User: The target is the DUF2190 domain-containing protein from Nitrobacteraceae, and the binder is a nanobody. Each chain is numbered sequentially from its first residue.
Target: MTTELTGHNRSAVAGADLSASQNLIVKAQSDGTLVLAAAATDAIVGVLKNYPVSGHQAVYQFTGVTKVKAGGTINPGDFVTSNGSGAAVSTTTNGDTVIGRYVGTAAAASGDLIEVQMGIFRY
Starting nanobody: EVQLLESGGGLVQPGGSLRLSCAASGRTISNYNLAWFRQAPGKERELVSEILSSGSTYYADSVKGRFTISRDNSKNTLYLQMNSLKPEDTAVYYCNAYRVTEITFEQYWGQGTLVTVSS

Backbone model:
Amino acid sequence: MTTELTGHNRSAVAGADLSASQNLIVKAQSDGTLVLAAAATDAIVGVLKNYPVSGHQAVYQFTGVTKVKAGGTINPGDFVTSNGSGAAVSTTTNGDTVIGRYVGTAAAASGDLIEVQMGIFRY
Amino acid sequence: EVQLLESGGGLVQPGGSLRLSCAASGRTISNYNLAWFRQAPGKERELVSEILSSGSTYYADSVKGRFTISRDNSKNTLYLQMNSLKPEDTAVYYCNAYRVTEITFEQYWGQGTLVTVSS
């Protein structure tokens, strides 16, 4: 099975064990390390692509289309942000950090791996 | 495109040893990060060990001191030497390779090889 994603990637040191967190949303901490986002208002930087353990390089994608794990029902065209577990959820709330827009053609359910056109901004 | 094929699984008694191989084809894997994952029945797949293209290694706490990951770039092959096997090591073991550039991420999985540790 193969996966190739096209978009810009950056890396930073993992600040926690993220080996079970592939395709979840990550935030930057004040020391520059990456951890899972835990709230929609976090300093979200992108979607984790690899499976780093603490102290290893975490690779995240922040442009292009990427796959991210859904944390609830997401309808086509919804803007998405992070829930408390780093999973994507729909948002229309001012102040949320949007990571992008769901580009599928059918409603997605919690646990689905969804394609998001990345574009990080404050709603 | 990279194709990965695992081999070396089987039935072994507790305390025994097995060596898993993952033969890659399609491209050389010298600049890929390589890993072994395992999935026991009813459980999520978990990272067992990783060897980066730089040669740096990682081992899950549950296997440290018992398992050794290695790569032979001239044979395009990843290995996992598993010693002192326990019943809790019973799982399907999967080979993974990934490469990241500034603008791409590519990842490949093998089909898996079954390891059963029982009396």
């Amino acid at each position: 099975m193969t996966t190739e994603l096209t978009g810009h990637n950056r890396s930073a040191v993992a600040g926690a064990d993220l080996s079970a967190s592939q395709n979840l949303i990550v935030k930057a901490q004040s020391d520059g390390t990456l951890v899972l986002a835990a709230a929609a208002t976090d300093a979200i930087v992108g979607v984790l692509k690899n499976y780093p353990v603490s102290g290893h390089q975490a690779v995240y994608q922040f442009t292009g289309v990427t796959k991210v794990k859904a944390g609830g029902t997401i309808n086509p065209g919804d803007f998405v942000t992070s829930n408390g577990s780093g999973a994507a959820v729909s948002t229309t709330t001012n102040g949320d950090t949007v990571i992008g827009r769901y580009v599928g053609t059918a409603a997605a359910a919690s646990g689905d791996l969804i394609e998001v056109q990345m574009g990080i901004f404050r709603y | 495109e990279v194709q990965l094929l695992e081999s070396g699984g089987g039935l072994v008694q507790p305390g025994g040893s097995l060596r898993l191989s993952c033969a890659a084809s399609g491209r050389t894997i010298s600049n890929y990060n390589l890993a072994w994952f395992r999935q026991a029945p009813g459980k999520e797949r978990e990272l067992v060990s990783e060897i980066l293209s730089s040669g740096s290694t990682y081992y899950a706490d549950s296997v440290k001191g018992r398992f050794t990951i290695s790569r032979d770039n001239s044979k395009n092959t990843l290995y996992l030497q598993m010693n002192s096997l326990k019943p809790e090591d019973t799982a399907v073991y999967y080979c993974n390779a990934y490469r990241v550039t500034e603008i791409t991420f590519e990842q490949y999985w093998g089909q898996g090889t079954l390891v059963t540790v029982s009396s």
Both the structures and the outcomes discussed here are computed, not measured, so experiments might tell a different story. With the starting design as the reference, what does the variant carrying T101V and I103F do?

Expert: It is predicted to destabilize the complex, by a large margin. Both residues sit in CDR3 of the nanobody. In the reference, the backbone of Thr101 hydrogen-bonds to the target's Asn9, and Ile103 pairs backbone to backbone with the target's Gly7. With both substitutions, the model finds no dependable placement. Neither side chain makes a listed contact, so the contacts alone don't explain the loss. The extra bulk of Phe103 may be part of it, but the pair can't be separated.

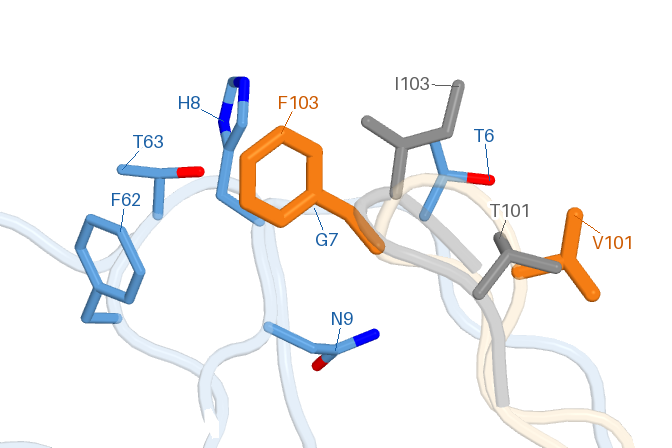
T101V and I103F beside the target's Gly7, His8 and Asn9, laid onto the earlier design's pose, with old side chains gray, new ones orange and target residues blue. Here and below, any dashes link polar atoms that lie close in one sampled model; only those that persist from model to model count as bonds in the text.

User: Now Y58F in CDR2 together with Y98Q in CDR3, on the same reference?

Expert: The calculation strongly disfavors this pair. Tyr58 lies against the target's Val53, while Tyr98 rests on Asn50 and Tyr51 and also hydrogen-bonds to Asn50. Once both are changed, no reliable binding arrangement emerges. Y98Q swaps a broad aromatic ring for a smaller, flexible chain, which probably costs contact with Tyr51. Y58F removes only a hydroxyl, but its share of the loss is unknown.

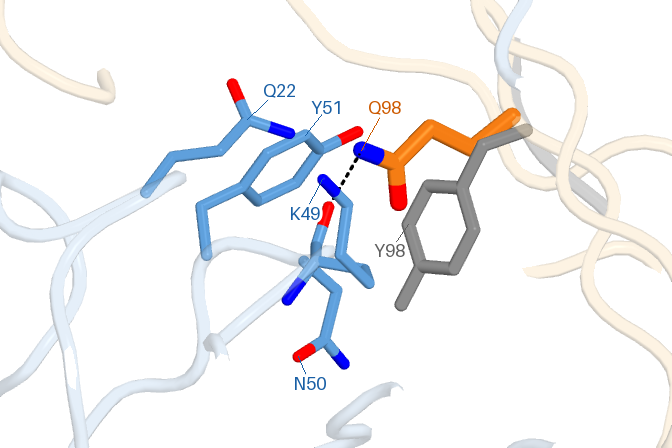
Y98Q near the target's Lys49, Asn50 and Tyr51.

User: What about N96W and I103Y, both in CDR3?

Expert: Binding is predicted to diminish greatly. Asn96 is a small polar residue that touches the target's Tyr51 and hydrogen-bonds to it, and Ile103 contributes its backbone pairing with Gly7. The variant has no trustworthy pose from which to read new contacts. Both replacements are much larger, so crowding is a reasonable guess, though the result doesn't say at which position.

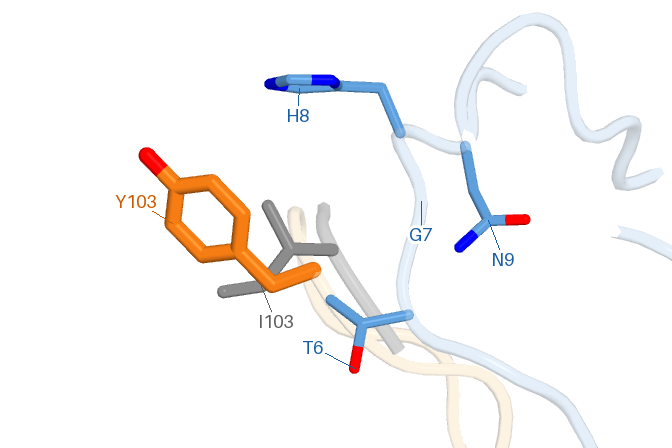
I103Y near the target's Thr6, Gly7 and His8.

User: And V100L alone, also in CDR3?

Expert: Even this single, conservative substitution is predicted to destabilize the complex severely. Val100 nestles against the target's Asn9 and Val59. Leucine is just as greasy but slightly larger, and the predicted docking falls apart. Since hydrophobicity is kept, the likelier problem is size: this spot may have little room to spare.

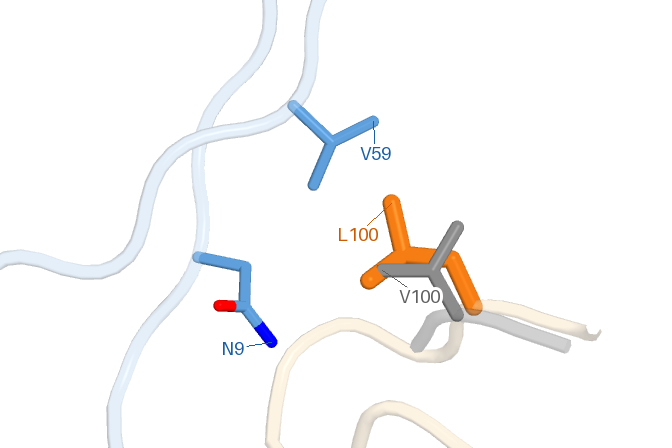
V100L beside the target's Asn9 and Val59.

User: Suppose position 96 gets a smaller change, N96V, by itself?

Expert: That is heavily disfavored by the calculation too. Asn96 offers the target's Tyr51 both a contact surface and a hydrogen bond. Valine is no bulkier than asparagine, but its side chain can't hydrogen-bond, and the model loses its grip on the binding mode. Here the missing polarity is a more plausible cause than size.

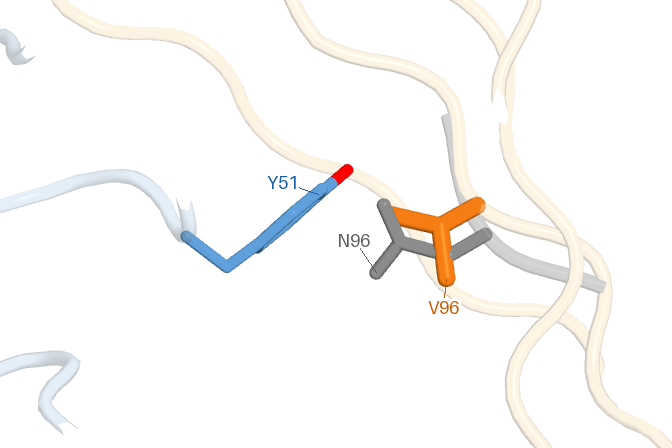
N96V facing the target's Tyr51.

User: Next, Y98R with Y108S, at two CDR3 tyrosines?

Expert: The pair is predicted to diminish binding by a wide margin. Tyr98 covers the target's Asn50 and Tyr51 and hydrogen-bonds to Asn50; Tyr108 lies against Thr2. Neither set of contacts can be traced in the variant, whose predicted placement is unreliable. Both substitutions give up an aromatic ring, which may weaken the fit, but the two effects are tangled together.

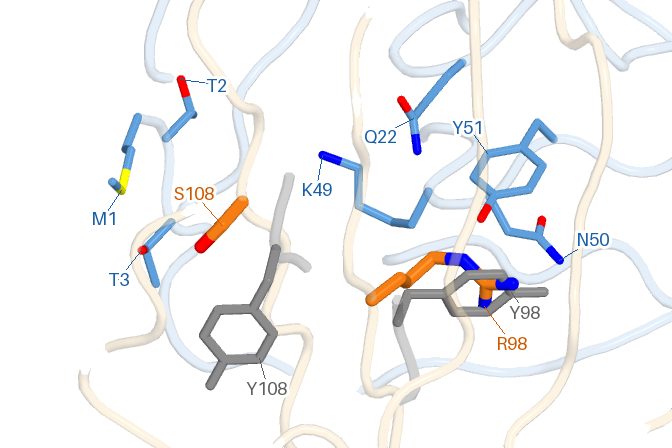
Y98R and Y108S near the target's Thr2, Asn50 and Tyr51.

User: How does Y58V in CDR2 with Q107R in CDR3 fare?

Expert: Poorly: the complex is predicted to be strongly destabilized. Tyr58 touches the target's Val53. Gln107 does two jobs, pairing its backbone with Thr3 and hydrogen-bonding to Gln22. No stable arrangement is predicted for the variant. Valine has less surface than tyrosine, and arginine brings length and positive charge near Lys49, itself positive. Either could hurt, and neither is isolated.

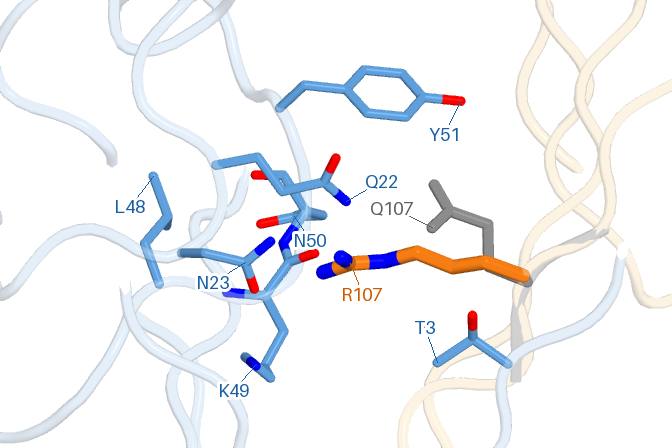
Q107R near the target's Thr3, Gln22 and Lys49, laid onto the earlier design's pose.

User: What if F105S and Q107H are combined in CDR3?

Expert: The calculation comes out firmly against them. Phe105 pairs its backbone with the target's Leu5 and lays its ring over Leu5 and Lys49, two residues before Gln107 with its links to Thr3 and Gln22. The variant yields no convincing pose. Serine is small and polar, so F105S likely strips away hydrophobic contact, but Q107H could also contribute.

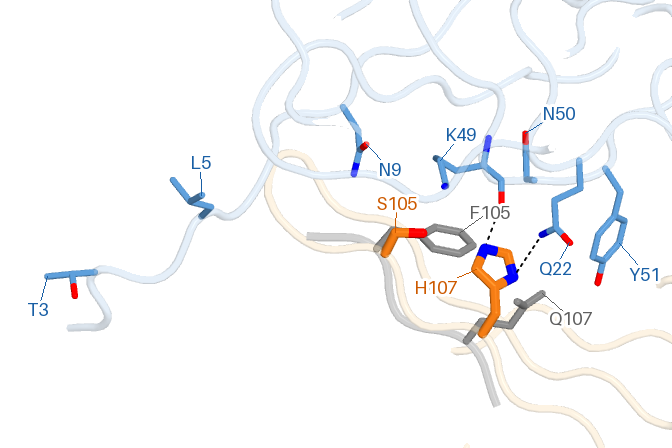
F105S and Q107H near the target's Leu5, Gln22 and Lys49.

User: F105V with Y108R, then?

Expert: Again, a large predicted drop in binding. Valine keeps position 105 hydrophobic but is much smaller than the phenylalanine that covers Leu5 and Lys49. At position 108, arginine replaces the tyrosine that touches the target's Thr2. The model can't place the variant with any assurance. Lost surface at 105 is a sensible suspect, not an isolated one.

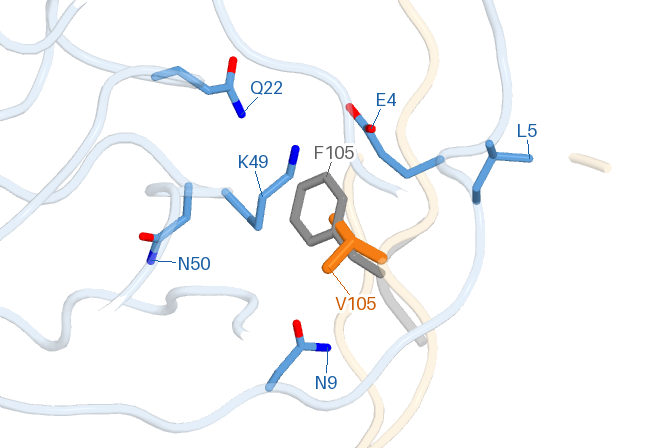
F105V near the target's Leu5, Lys49 and Asn50.

User: What does E106P do on its own in CDR3?

Expert: It is predicted to destabilize the complex strongly. Glu106 sits close to the target's Glu4, and with proline that contact nearly vanishes. The effects spread: Tyr98 loses its hydrogen bond to Asn50 and Val100 its contact with Asn9, while Phe105 gains a contact with Asn50. Proline is rigid and has no backbone NH, so it may disturb the loop around it. Removing a negative charge beside Glu4 doesn't compensate.

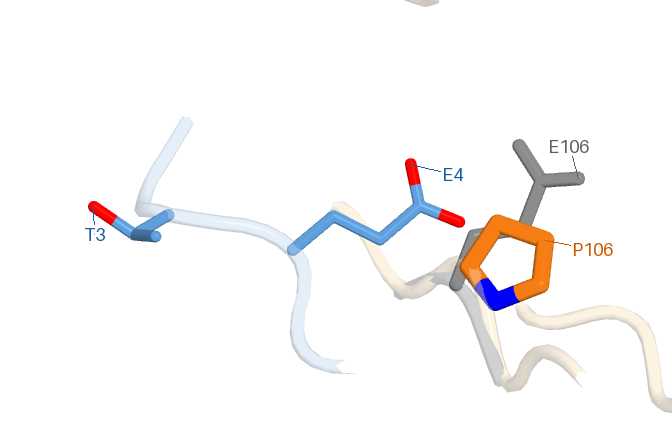
E106P near the target's Thr3 and Glu4.

User: Still on the starting design, what about Y58W in CDR2 and Y108N in CDR3?

Expert: This variant is favored by the calculation, and both substitutions carry forward into a new reference. Trp58 keeps the contact with the target's Val53 and adds His56, as might be expected from a larger aromatic surface. Asn108 exchanges tyrosine's contact with Thr2 for a hydrogen bond to the same residue. Phe105 also reaches Asn50. The gain belongs to the pair, since neither change is tested alone.

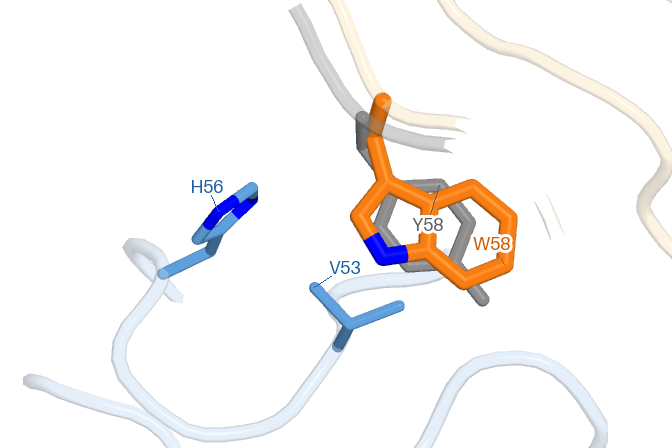
Y58W beside the target's Val53 and His56.

User: With Trp58 and Asn108 in the reference, what happens with L34F in CDR1 and F105L in CDR3?

Expert: Binding is predicted to fall sharply. Leu34 has no steady contact with the target, whereas Phe105 now lies against Lys49 and Asn50. The variant loses any well-defined pose. Leucine is hydrophobic but lacks the flat aromatic ring, which may matter at 105. L34F may instead act within the nanobody itself, and the contacts can't settle that.

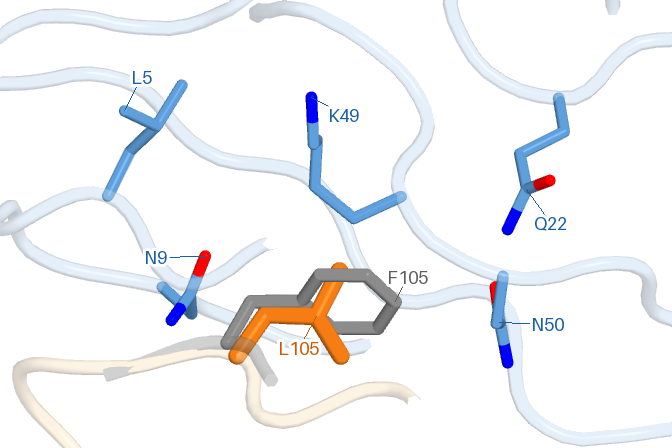
F105L near the target's Leu5, Lys49 and Asn50.

User: A35R in CDR1 plus F105G in CDR3?

Expert: The complex is predicted to be badly destabilized. Ala35 is a small residue resting against the target's Tyr51, and arginine there is long and charged. Glycine, meanwhile, removes the whole side chain that Phe105 sets against Lys49 and Asn50. With no firm pose to inspect, crowding at 35 and lost contact at 105 are both credible reasons.

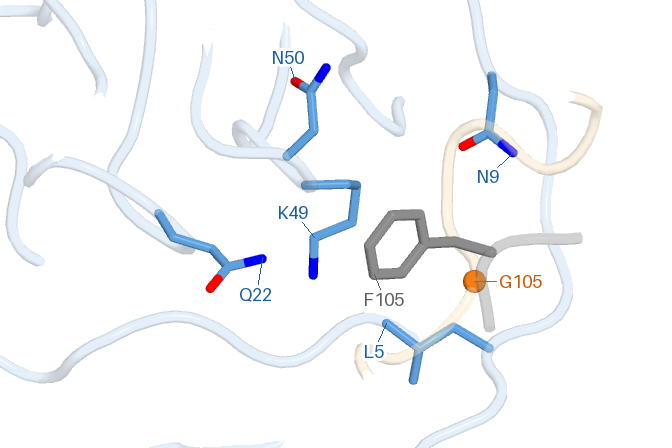
F105G near the target's Leu5, Lys49 and Asn50, laid onto the earlier design's pose.

User: Then N96T and R99Y, both in CDR3?

Expert: Together they are predicted to boost binding, so Thr96 and Tyr99 join the reference. Thr96 still touches the target's Tyr51, though the hydrogen bond made by Asn96 is gone. That bond therefore seems dispensable in this setting; a small side chain that keeps some polarity may be enough. Position 99 has no steady target contact before or after, so its contribution isn't explained.

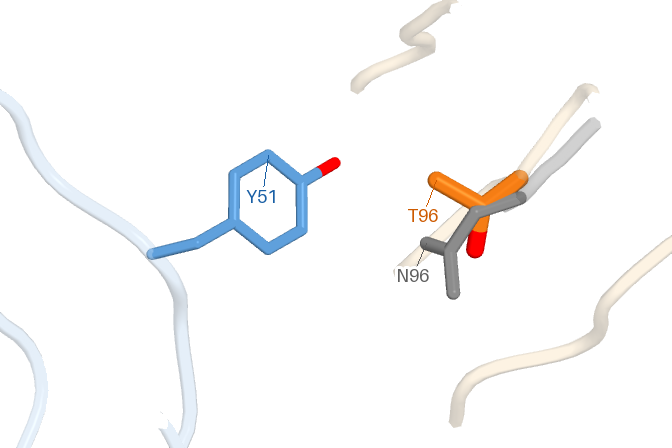
N96T facing the target's Tyr51.

User: From that reference, what does Y99H change?

Expert: Essentially nothing: the calculation rates it as neutral, and the reference keeps Tyr99. Neither tyrosine nor histidine makes a steady contact with the target here, which fits the indifference to this swap.

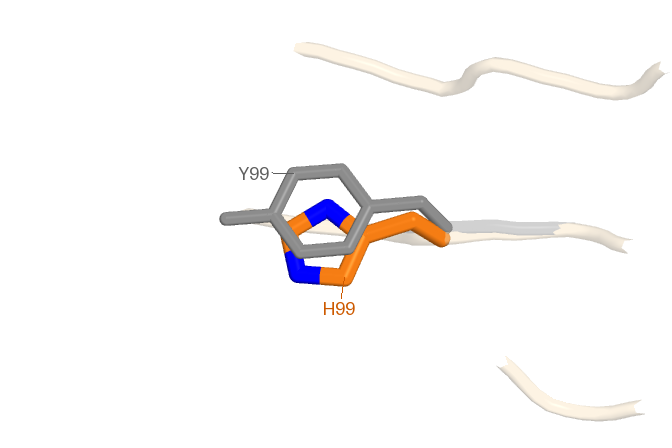
Y99H in CDR3, with no target residue close enough to be drawn.

User: V100T with Q107M in CDR3?

Expert: The pair is strongly disfavored by the calculation. Thr100 stays against the target's Val59 but loses Asn9. Met107 touches Gln22 and Tyr51, yet both the backbone pairing with Thr3 and the hydrogen bond to Gln22 disappear. Methionine's side chain can't replace glutamine's polar link, a likely part of the cost, although V100T may add to it.

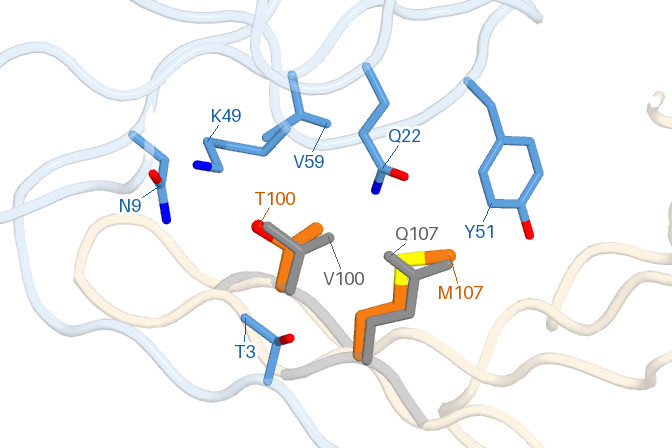
V100T and Q107M near the target's Asn9, Gln22 and Val59.

User: And T104F alone in CDR3?

Expert: It is predicted to stabilize the complex, and Phe104 enters the reference. The backbone hydrogen bond from position 104 to the target's Asn9 survives, while the new side chain gains contact with Glu4. Next door, Phe105 trades Asn50 for Leu5. The larger side chain probably helps by covering more of the target without costing that backbone bond.

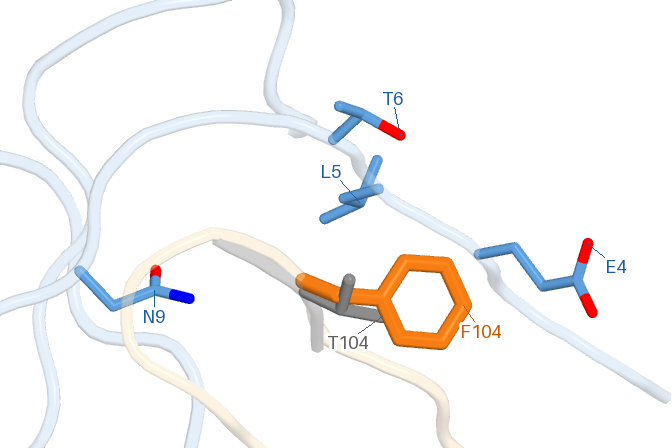
T104F near the target's Glu4, Leu5 and Asn9.

User: Which design is best overall, and what does this target want from a binder?

Expert: The best is the reference with Y58W, N96T, R99Y, T104F and Y108N, predicted to bind far better than the starting design.
Final nanobody: EVQLLESGGGLVQPGGSLRLSCAASGRTISNYNLAWFRQAPGKERELVSEILSSGSTWYADSVKGRFTISRDNSKNTLYLQMNSLKPEDTAVYYCTAYYVTEIFFEQNWGQGTLVTVSS

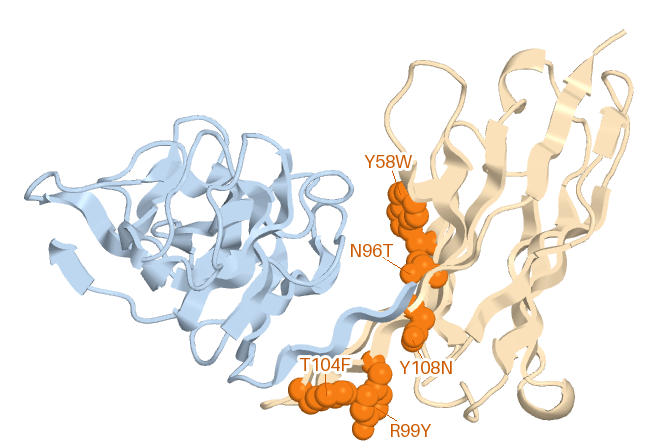
The whole final complex, with the target pale blue, the nanobody pale orange and the side chains that differ from the start as orange spheres.

The predictions favor a CDR3 that runs along the target's first nine residues, with backbone hydrogen bonds from positions 101 to 105, 107 and 109. Proline at 106 is best avoided, and so, more tentatively, are larger aromatics at 103, which fail only in pairs.

The second anchor is the target's Tyr51. Position 96 appears to want something small and polar: valine fails alone, tryptophan fails in a pair, and threonine succeeds alongside R99Y. Ala35 and Tyr98 also touch Tyr51, and every replacement tried there fails, though always with a partner.

Around these anchors, fit matters. Position 100 favors valine, since leucine fails alone and threonine fails in a pair. Position 105 favors phenylalanine: serine, valine, leucine and glycine all do badly, each in company. Gln107 looks worth keeping for its links to Thr3 and Gln22, as arginine, histidine and methionine all fail in pairs.

Improvement comes from a broad aromatic at 58, near Val53 and His56, and a small polar asparagine at 108, near Thr2, but those two are tested only together. Phenylalanine at 104 is the one gain a single substitution isolates. Position 99 tolerates either tyrosine or histidine, so it has little to teach about the interface.